Designing a minibinder for an HTH marR-type domain-containing protein

The target is an HTH marR-type domain-containing protein from Phascolarctobacterium: MTHKLPIDAIKTLLIACHEAKRVVELQPPLPEGLTPGNLKVLDYIEYLERTAQPPKVSDIADLLQVTRPGITRLVGELQAINVIEKFSDEQDKRIVRLRMTDAGRKIHAYYIEQYHGWLATQLTDISEADINTTAATIAKLYQTMSTHKPALQGHAPTIRKRKEKNND

The starting minibinder is: MSEEERLERAERVLERFKAIDEELSQDDNWDSPEYKPDLDFIEEVLEEYKELKGLFTFQEDRNLEDLEYWYNKQKSYQ

In silico complex, binder last:
Amino acid sequence: MTHKLPIDAIKTLLIACHEAKRVVELQPPLPEGLTPGNLKVLDYIEYLERTAQPPKVSDIADLLQVTRPGITRLVGELQAINVIEKFSDEQDKRIVRLRMTDAGRKIHAYYIEQYHGWLATQLTDISEADINTTAATIAKLYQTMSTHKPALQGHAPTIRKRKEKNND
Amino acid sequence: MSEEERLERAERVLERFKAIDEELSQDDNWDSPEYKPDLDFIEEVLEEYKELKGLFTFQEDRNLEDLEYWYNKQKSYQ
């Protein structure tokens, strides 16, 4: 049993995504080498350091639900800018763990603790339930669009710049 | 080679990628310099992927490009 959303609802959703891109552009610019993706990895490293122990690379992959090769790229990016470091587990030297450097802690404090903290004080009229629903909807949209090719027929229509009277 | 044969080859690339990722998940040292993956097998998968570019979704391309990144890193340790 398949439910089909009205096209107007799809238009509303996609317009909102366009506005969300503008919201991202209003955030403080990240320094070179730091992206939203690898900053998220740094945040998870901080969380696990604080609540359990310095994570294995696999722990981060599992939390982010990304492939092992995928997390390697993100970790490599953070290493290259010296915000995290790898070290061998004391009990099993074959296991590699991750921890923040002093530079990593400063990055986390500024972009996560301060900026997200400030934003939290500004969004007092948005409920946590609405935030969770919004994030889940965006995740479902991204999952669908990134894992399926559109079933479009024919070639994209050709358009012509107007220099004169429109032929139609 | 027929379009159906190309699509079947692409499906096998994805199945082999999944098998590689599952194998890496079995050992916590998969990302260490000492980990010894089957580099020849992975190279074969990446070569097939390159011959079939255009047949994959955005996420599938991302996954295989990440595999190539990891492969090159592990290869550099040998």

All structures and effects on binding below are computed, so they are plausible estimates rather than measurements.

What does D21K+W30M do to the starting design? The predicted effect is negative. Binder Trp30, in a loop, rests against target Val57, Arg68, Ile71 and Thr72 and hydrogen-bonds to target Ser58; methionine keeps only the Arg68 contact. In the binder's first helix, Lys21 loses the hydrogen bond that aspartate makes to the backbone of target Arg68. Either loss could matter. The starting design remains the parent, the best design so far, on which new edits are made.

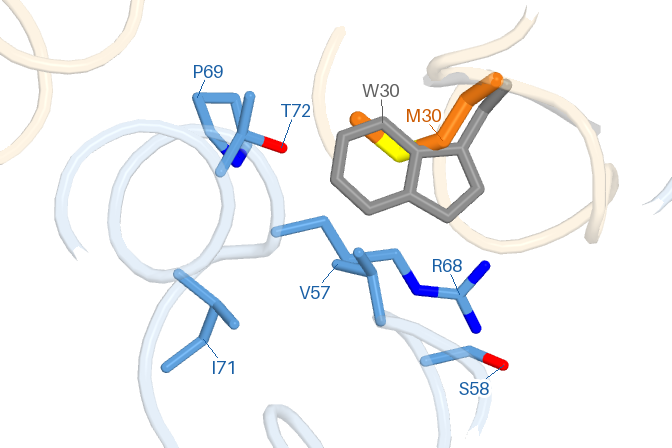
W30M near target Val57, Arg68 and Ile71, with the old side chain gray, the new one orange and target residues blue. Throughout, dashed lines are the polar contacts of just the one model drawn; some don't hold up in repeat predictions, and the text doesn't count them.

How does S25D+S32Y+E65I fare? It ranks worse than the parent. Binder Asp25 gains a salt bridge to target Arg68 but sits near the like charge of target Asp62. Binder Tyr32 reaches target Lys86 and Val96, while binder position 65 loses its backbone hydrogen bond to target Arg73. The repulsion or the lost bond may outweigh the gains.

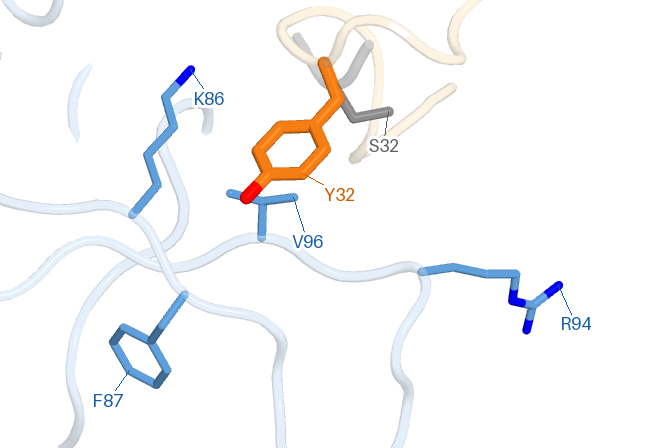
S32Y beside target Lys86, Arg94 and Val96.

What follows from D31M+F58A+L67M? This is expected to be a far weaker binder, with no reliable placement on the target. In the parent, binder Asp31 hydrogen-bonds to target Thr72 and pairs with the charge of target Lys86, roles methionine cannot fill. Alanine also removes the ring lying against target Ser146, and binder Leu67 normally meets target Pro69, so no single edit can be blamed.

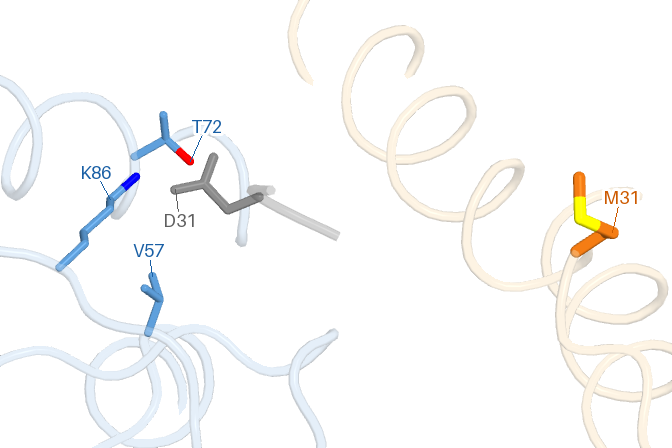
D31M laid onto the parent's pose, near target Val57, Thr72 and Lys86.

How does D31S+T57Q compare? It ranks far worse, and its position on the target is uncertain. Serine at binder position 31 is polar but lacks the charge for a salt bridge. Binder Thr57 hydrogen-bonds to the backbone of target Ser146 and fits against target Thr147 and His148, an arrangement the longer glutamine may not reproduce.

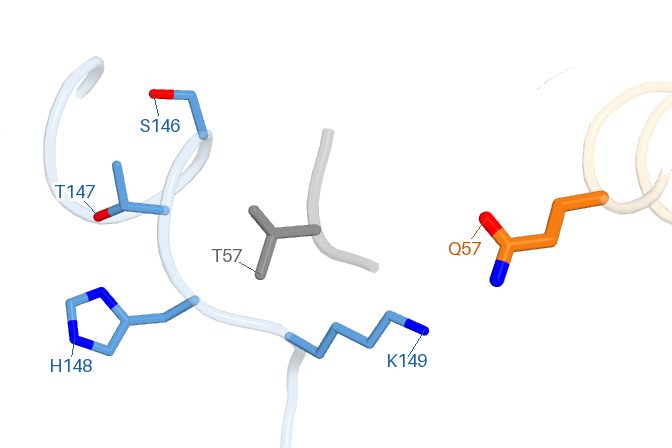
T57Q laid onto the parent's pose, near target Ser146, Thr147 and His148.

What is the effect of F17Y+N63G+Y69L? It is computed to be highly unfavorable, and no dependable complex emerges. In the parent, binder Phe17 touches target Thr67, and binder Tyr69 lies across target Thr72 and Arg73. An added hydroxyl on the former or the loss of the latter's ring could spoil the fit, while glycine may loosen the binder's third helix.

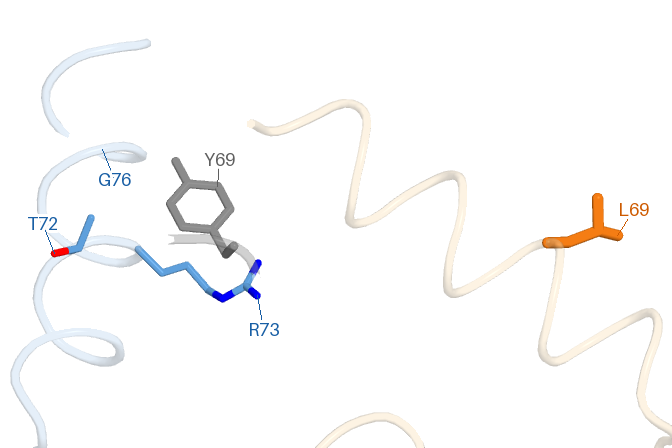
Y69L laid onto the parent's pose, near target Thr72, Arg73 and Gly76.

Where does L24I+K73A rank? It ranks worse. Binder Ile24 still meets target Arg68 and Pro69, though isoleucine generally suits helices less well than leucine. Trimming binder Lys73 removes a positive charge near target Lys86, but also gives up contact with target Thr72. Any relief from repulsion is apparently too small to pay for the other changes.

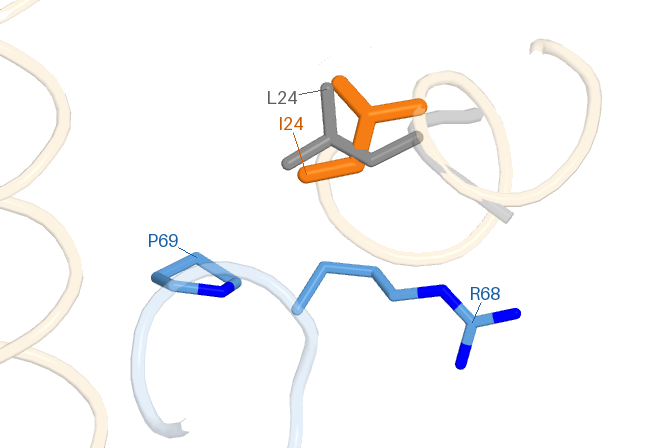
L24I beside target Arg68 and Pro69.

What happens with F56V+L67P+Y69F? The predicted effect is strongly negative, leaving no trustworthy binding arrangement. Proline is a natural suspect because it breaks backbone hydrogen bonding in the third helix, where binder Leu67 faces target Pro69. However, binder Tyr69 also loses its hydroxyl, and valine could shift the loop where the backbone of binder Phe56 bonds to target Lys149.

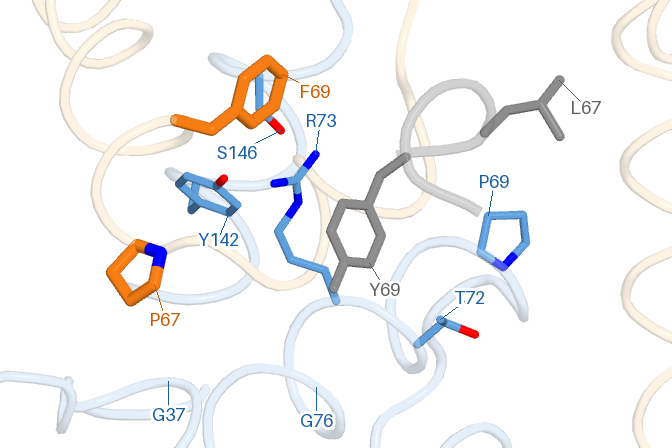
L67P+Y69F laid onto the parent's pose, near target Pro69, Thr72 and Arg73.

What does D21N+S25V do? It is expected to give a stronger binder, and this design becomes the parent. Binder Asn21 drops aspartate's charge while keeping the contact with target Thr67 and the hydrogen bond to the backbone of target Arg68. Binder Val25 settles against that arginine, which serine only grazes. Arginine's chain of carbons offers a surface for nonpolar neighbors, a plausible source of the gain, although neither edit is tested alone.

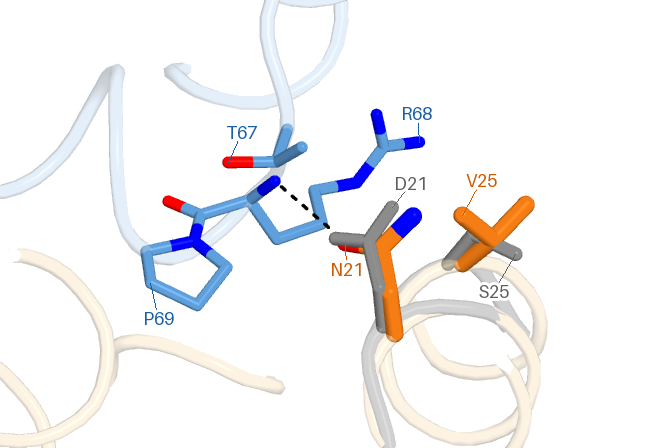
D21N+S25V beside target Thr67, Arg68 and Pro69.

How does this parent respond to N21I+L24D+W70Q? The design ranks far worse and cannot be placed with confidence. Isoleucine's side chain cannot hydrogen-bond as binder Asn21 does. Binder Leu24 and Trp70 both lean on target Pro69, so making them smaller and polar probably strips cover from its nonpolar ring.

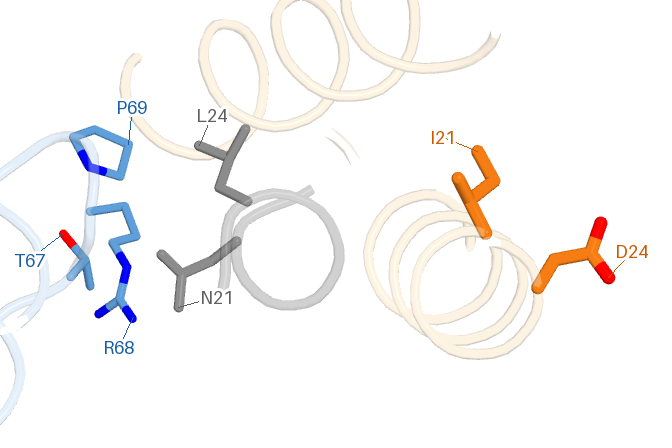
N21I+L24D laid onto the parent's pose, near target Thr67, Arg68 and Pro69.

What comes of Q26N+W30F+W70F? The combination is computed to be favorable, and all three edits pass into the new parent. Binder Phe30 nestles among target Val57, Ser58, Arg68 and Ile71, giving up tryptophan's contact with Thr72. Next door, binder Asp31 gains contact with target Val57 and a backbone hydrogen bond to target Lys86, suggesting that the smaller ring lets the loop sit better. Binder Phe70 retains the contacts with target Pro69 and Thr72, though binder Lys73 leaves that threonine. Binder position 26 has no lasting target contact before or after.

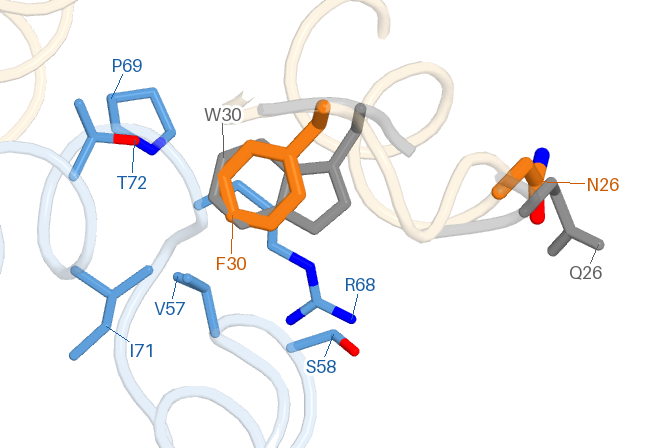
Q26N+W30F, shown with target Val57, Ser58, Arg68 and Ile71.

Which way does L55E+F58Q+L67I move the prediction? The design is expected to be a weaker binder. Binder Gln58 only brushes target Ser146, where phenylalanine makes fuller contact, and binder position 55 stays marginal beside target Lys149. Binder Ile67 gains packing against target Pro69, but elsewhere binder Phe17 leaves target Thr67, and binder Asn21 and Phe56 lose their hydrogen bonds to the target. One local gain seems insufficient against these scattered losses.

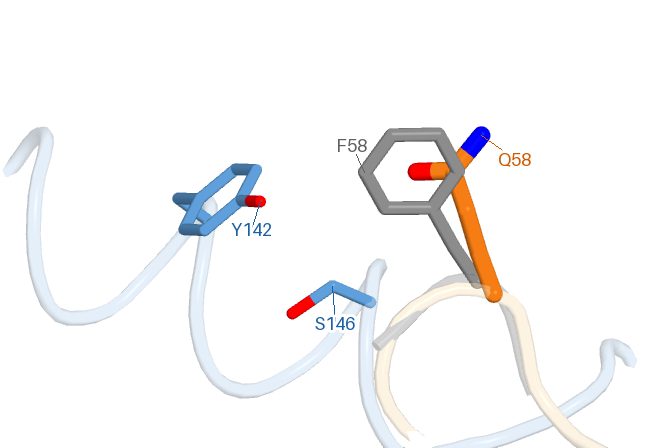
F58Q beside target Tyr142 and Ser146.

How does D66Q+L67E+F70Y turn out? Its predicted effect is large and negative, with the binding geometry unresolved. Binder Asp66 sits against target Pro69 and Gly70 and forms a salt bridge with target Arg73, which neutral glutamine cannot preserve. The other edits bring a charge and a hydroxyl near the same proline, possibly a poor match for its nonpolar surface.

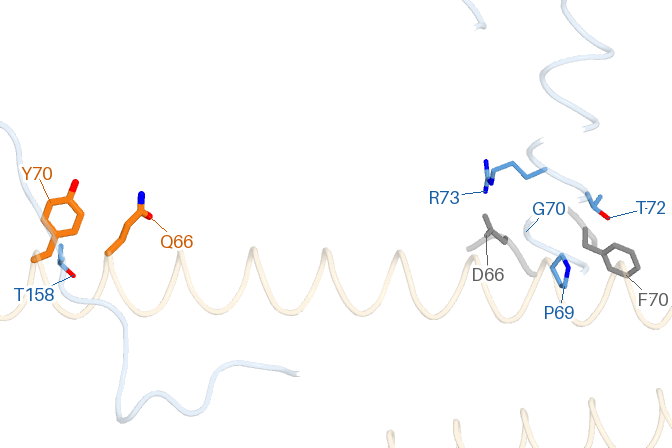
D66Q+F70Y laid onto the parent's pose, near target Pro69, Gly70, Thr72 and Arg73.

What about L55K+Q59N+Y69N? It is computed to be unfavorable. Binder Asn59 keeps the backbone hydrogen bond with target Ser146 and adds a bond through its side chain. However, binder Asn69 loses tyrosine's contacts with target Thr72 and Arg73, and binder Lys55 makes no stable contact. Binder Asp31 and Thr57 also lose some of their hold. The new hydrogen bond apparently does not make up for these changes.

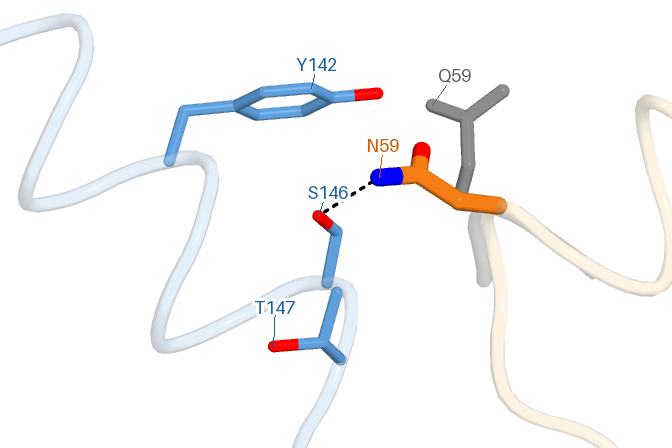
Q59N beside target Tyr142, Ser146 and Thr147.

Where does F17Y+F30M stand against the parent? It ranks far worse, without a credible docked position. Flexible methionine may fill the space by target Val57 and Ile71 less well than the flat ring of binder Phe30. Yet tyrosine at binder position 17 also appears in an earlier design that ranks far worse, so either edit could be responsible.

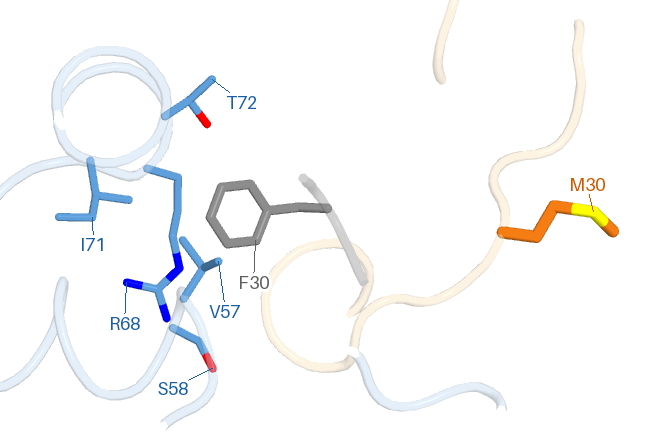
F30M laid onto the parent's pose, near target Val57, Ser58 and Ile71.

What happens when the combination is F30M+Q59N+L67Y? This is expected to be a much weaker binder, again with no reliable placement. Binder Phe17 is intact here, adding to the suspicion that position 30 needs a ring. Still, binder Gln59 is shortened too, and the bulky binder Tyr67 could crowd target Pro69, which the parent's leucine only skims.

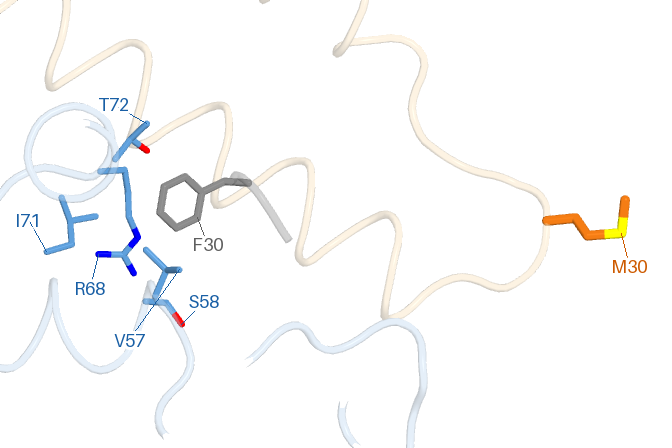
F30M laid onto the parent's pose, with target Arg68, Ile71 and Thr72.

How does N21S+L24F+F30V fare? It is computed to be strongly unfavorable. Binder Val30 makes no sustained target contact, probably because it is too short, and neighboring Asp31 loses its hydrogen bonds to target Thr72 and Lys86. Binder Ser21 no longer bonds to the backbone of target Arg68. Binder Phe24 keeps leucine's partners, so the contacts point more toward the two shortened side chains.

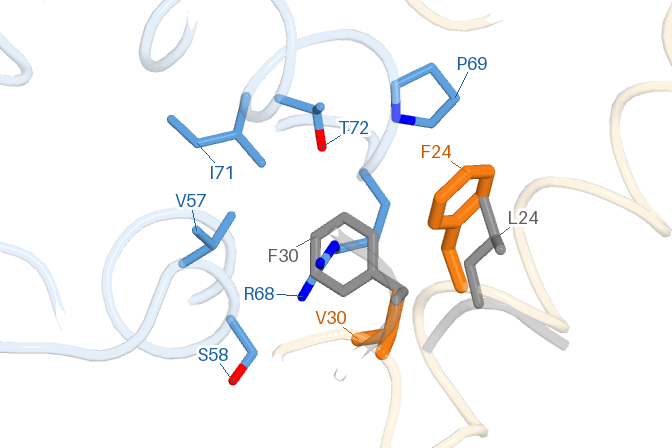
L24F+F30V beside target Val57, Arg68, Pro69 and Ile71.

The best design overall carries D21N+S25V+Q26N+W30F+W70F, ranks far better than the start and has a confidently predicted interface: MSEEERLERAERVLERFKAINEELVNDDNFDSPEYKPDLDFIEEVLEEYKELKGLFTFQEDRNLEDLEYFYNKQKSYQ

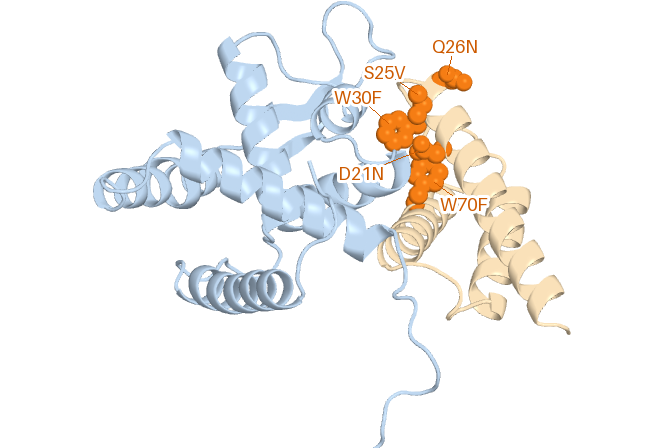
The whole final complex, with the target pale blue, the binder pale orange and side chains that differ from the start as orange spheres.

The predictions favor a binder that surrounds the target stretch from Thr67 to Arg73, although grouped edits make each preference an inference. In the binder's first helix, they favor nonpolar Phe17, Leu24 and Val25, with Asn21 bonding to the backbone of target Arg68. In the following loop, they favor an aromatic Phe30 by target Val57 and Ile71, and an acidic Asp31 for target Thr72 and Lys86. In the third helix, they favor Asp66 opposite target Arg73 and the rings of binder Tyr69 and Phe70 around target Thr72. Binder residues 54 to 59 hold a second patch, target Ser146 to Lys149, through backbone hydrogen bonds and the packing of binder Thr57 and Phe58.

The predictions argue against methionine or valine at binder position 30, losing the hydrogen bond at 21, neutralizing 31 or 66, and removing the rings at 58, 69 or 70. They also discourage proline or glycine in the third helix and polar replacements for the nonpolar side chains around target Pro69.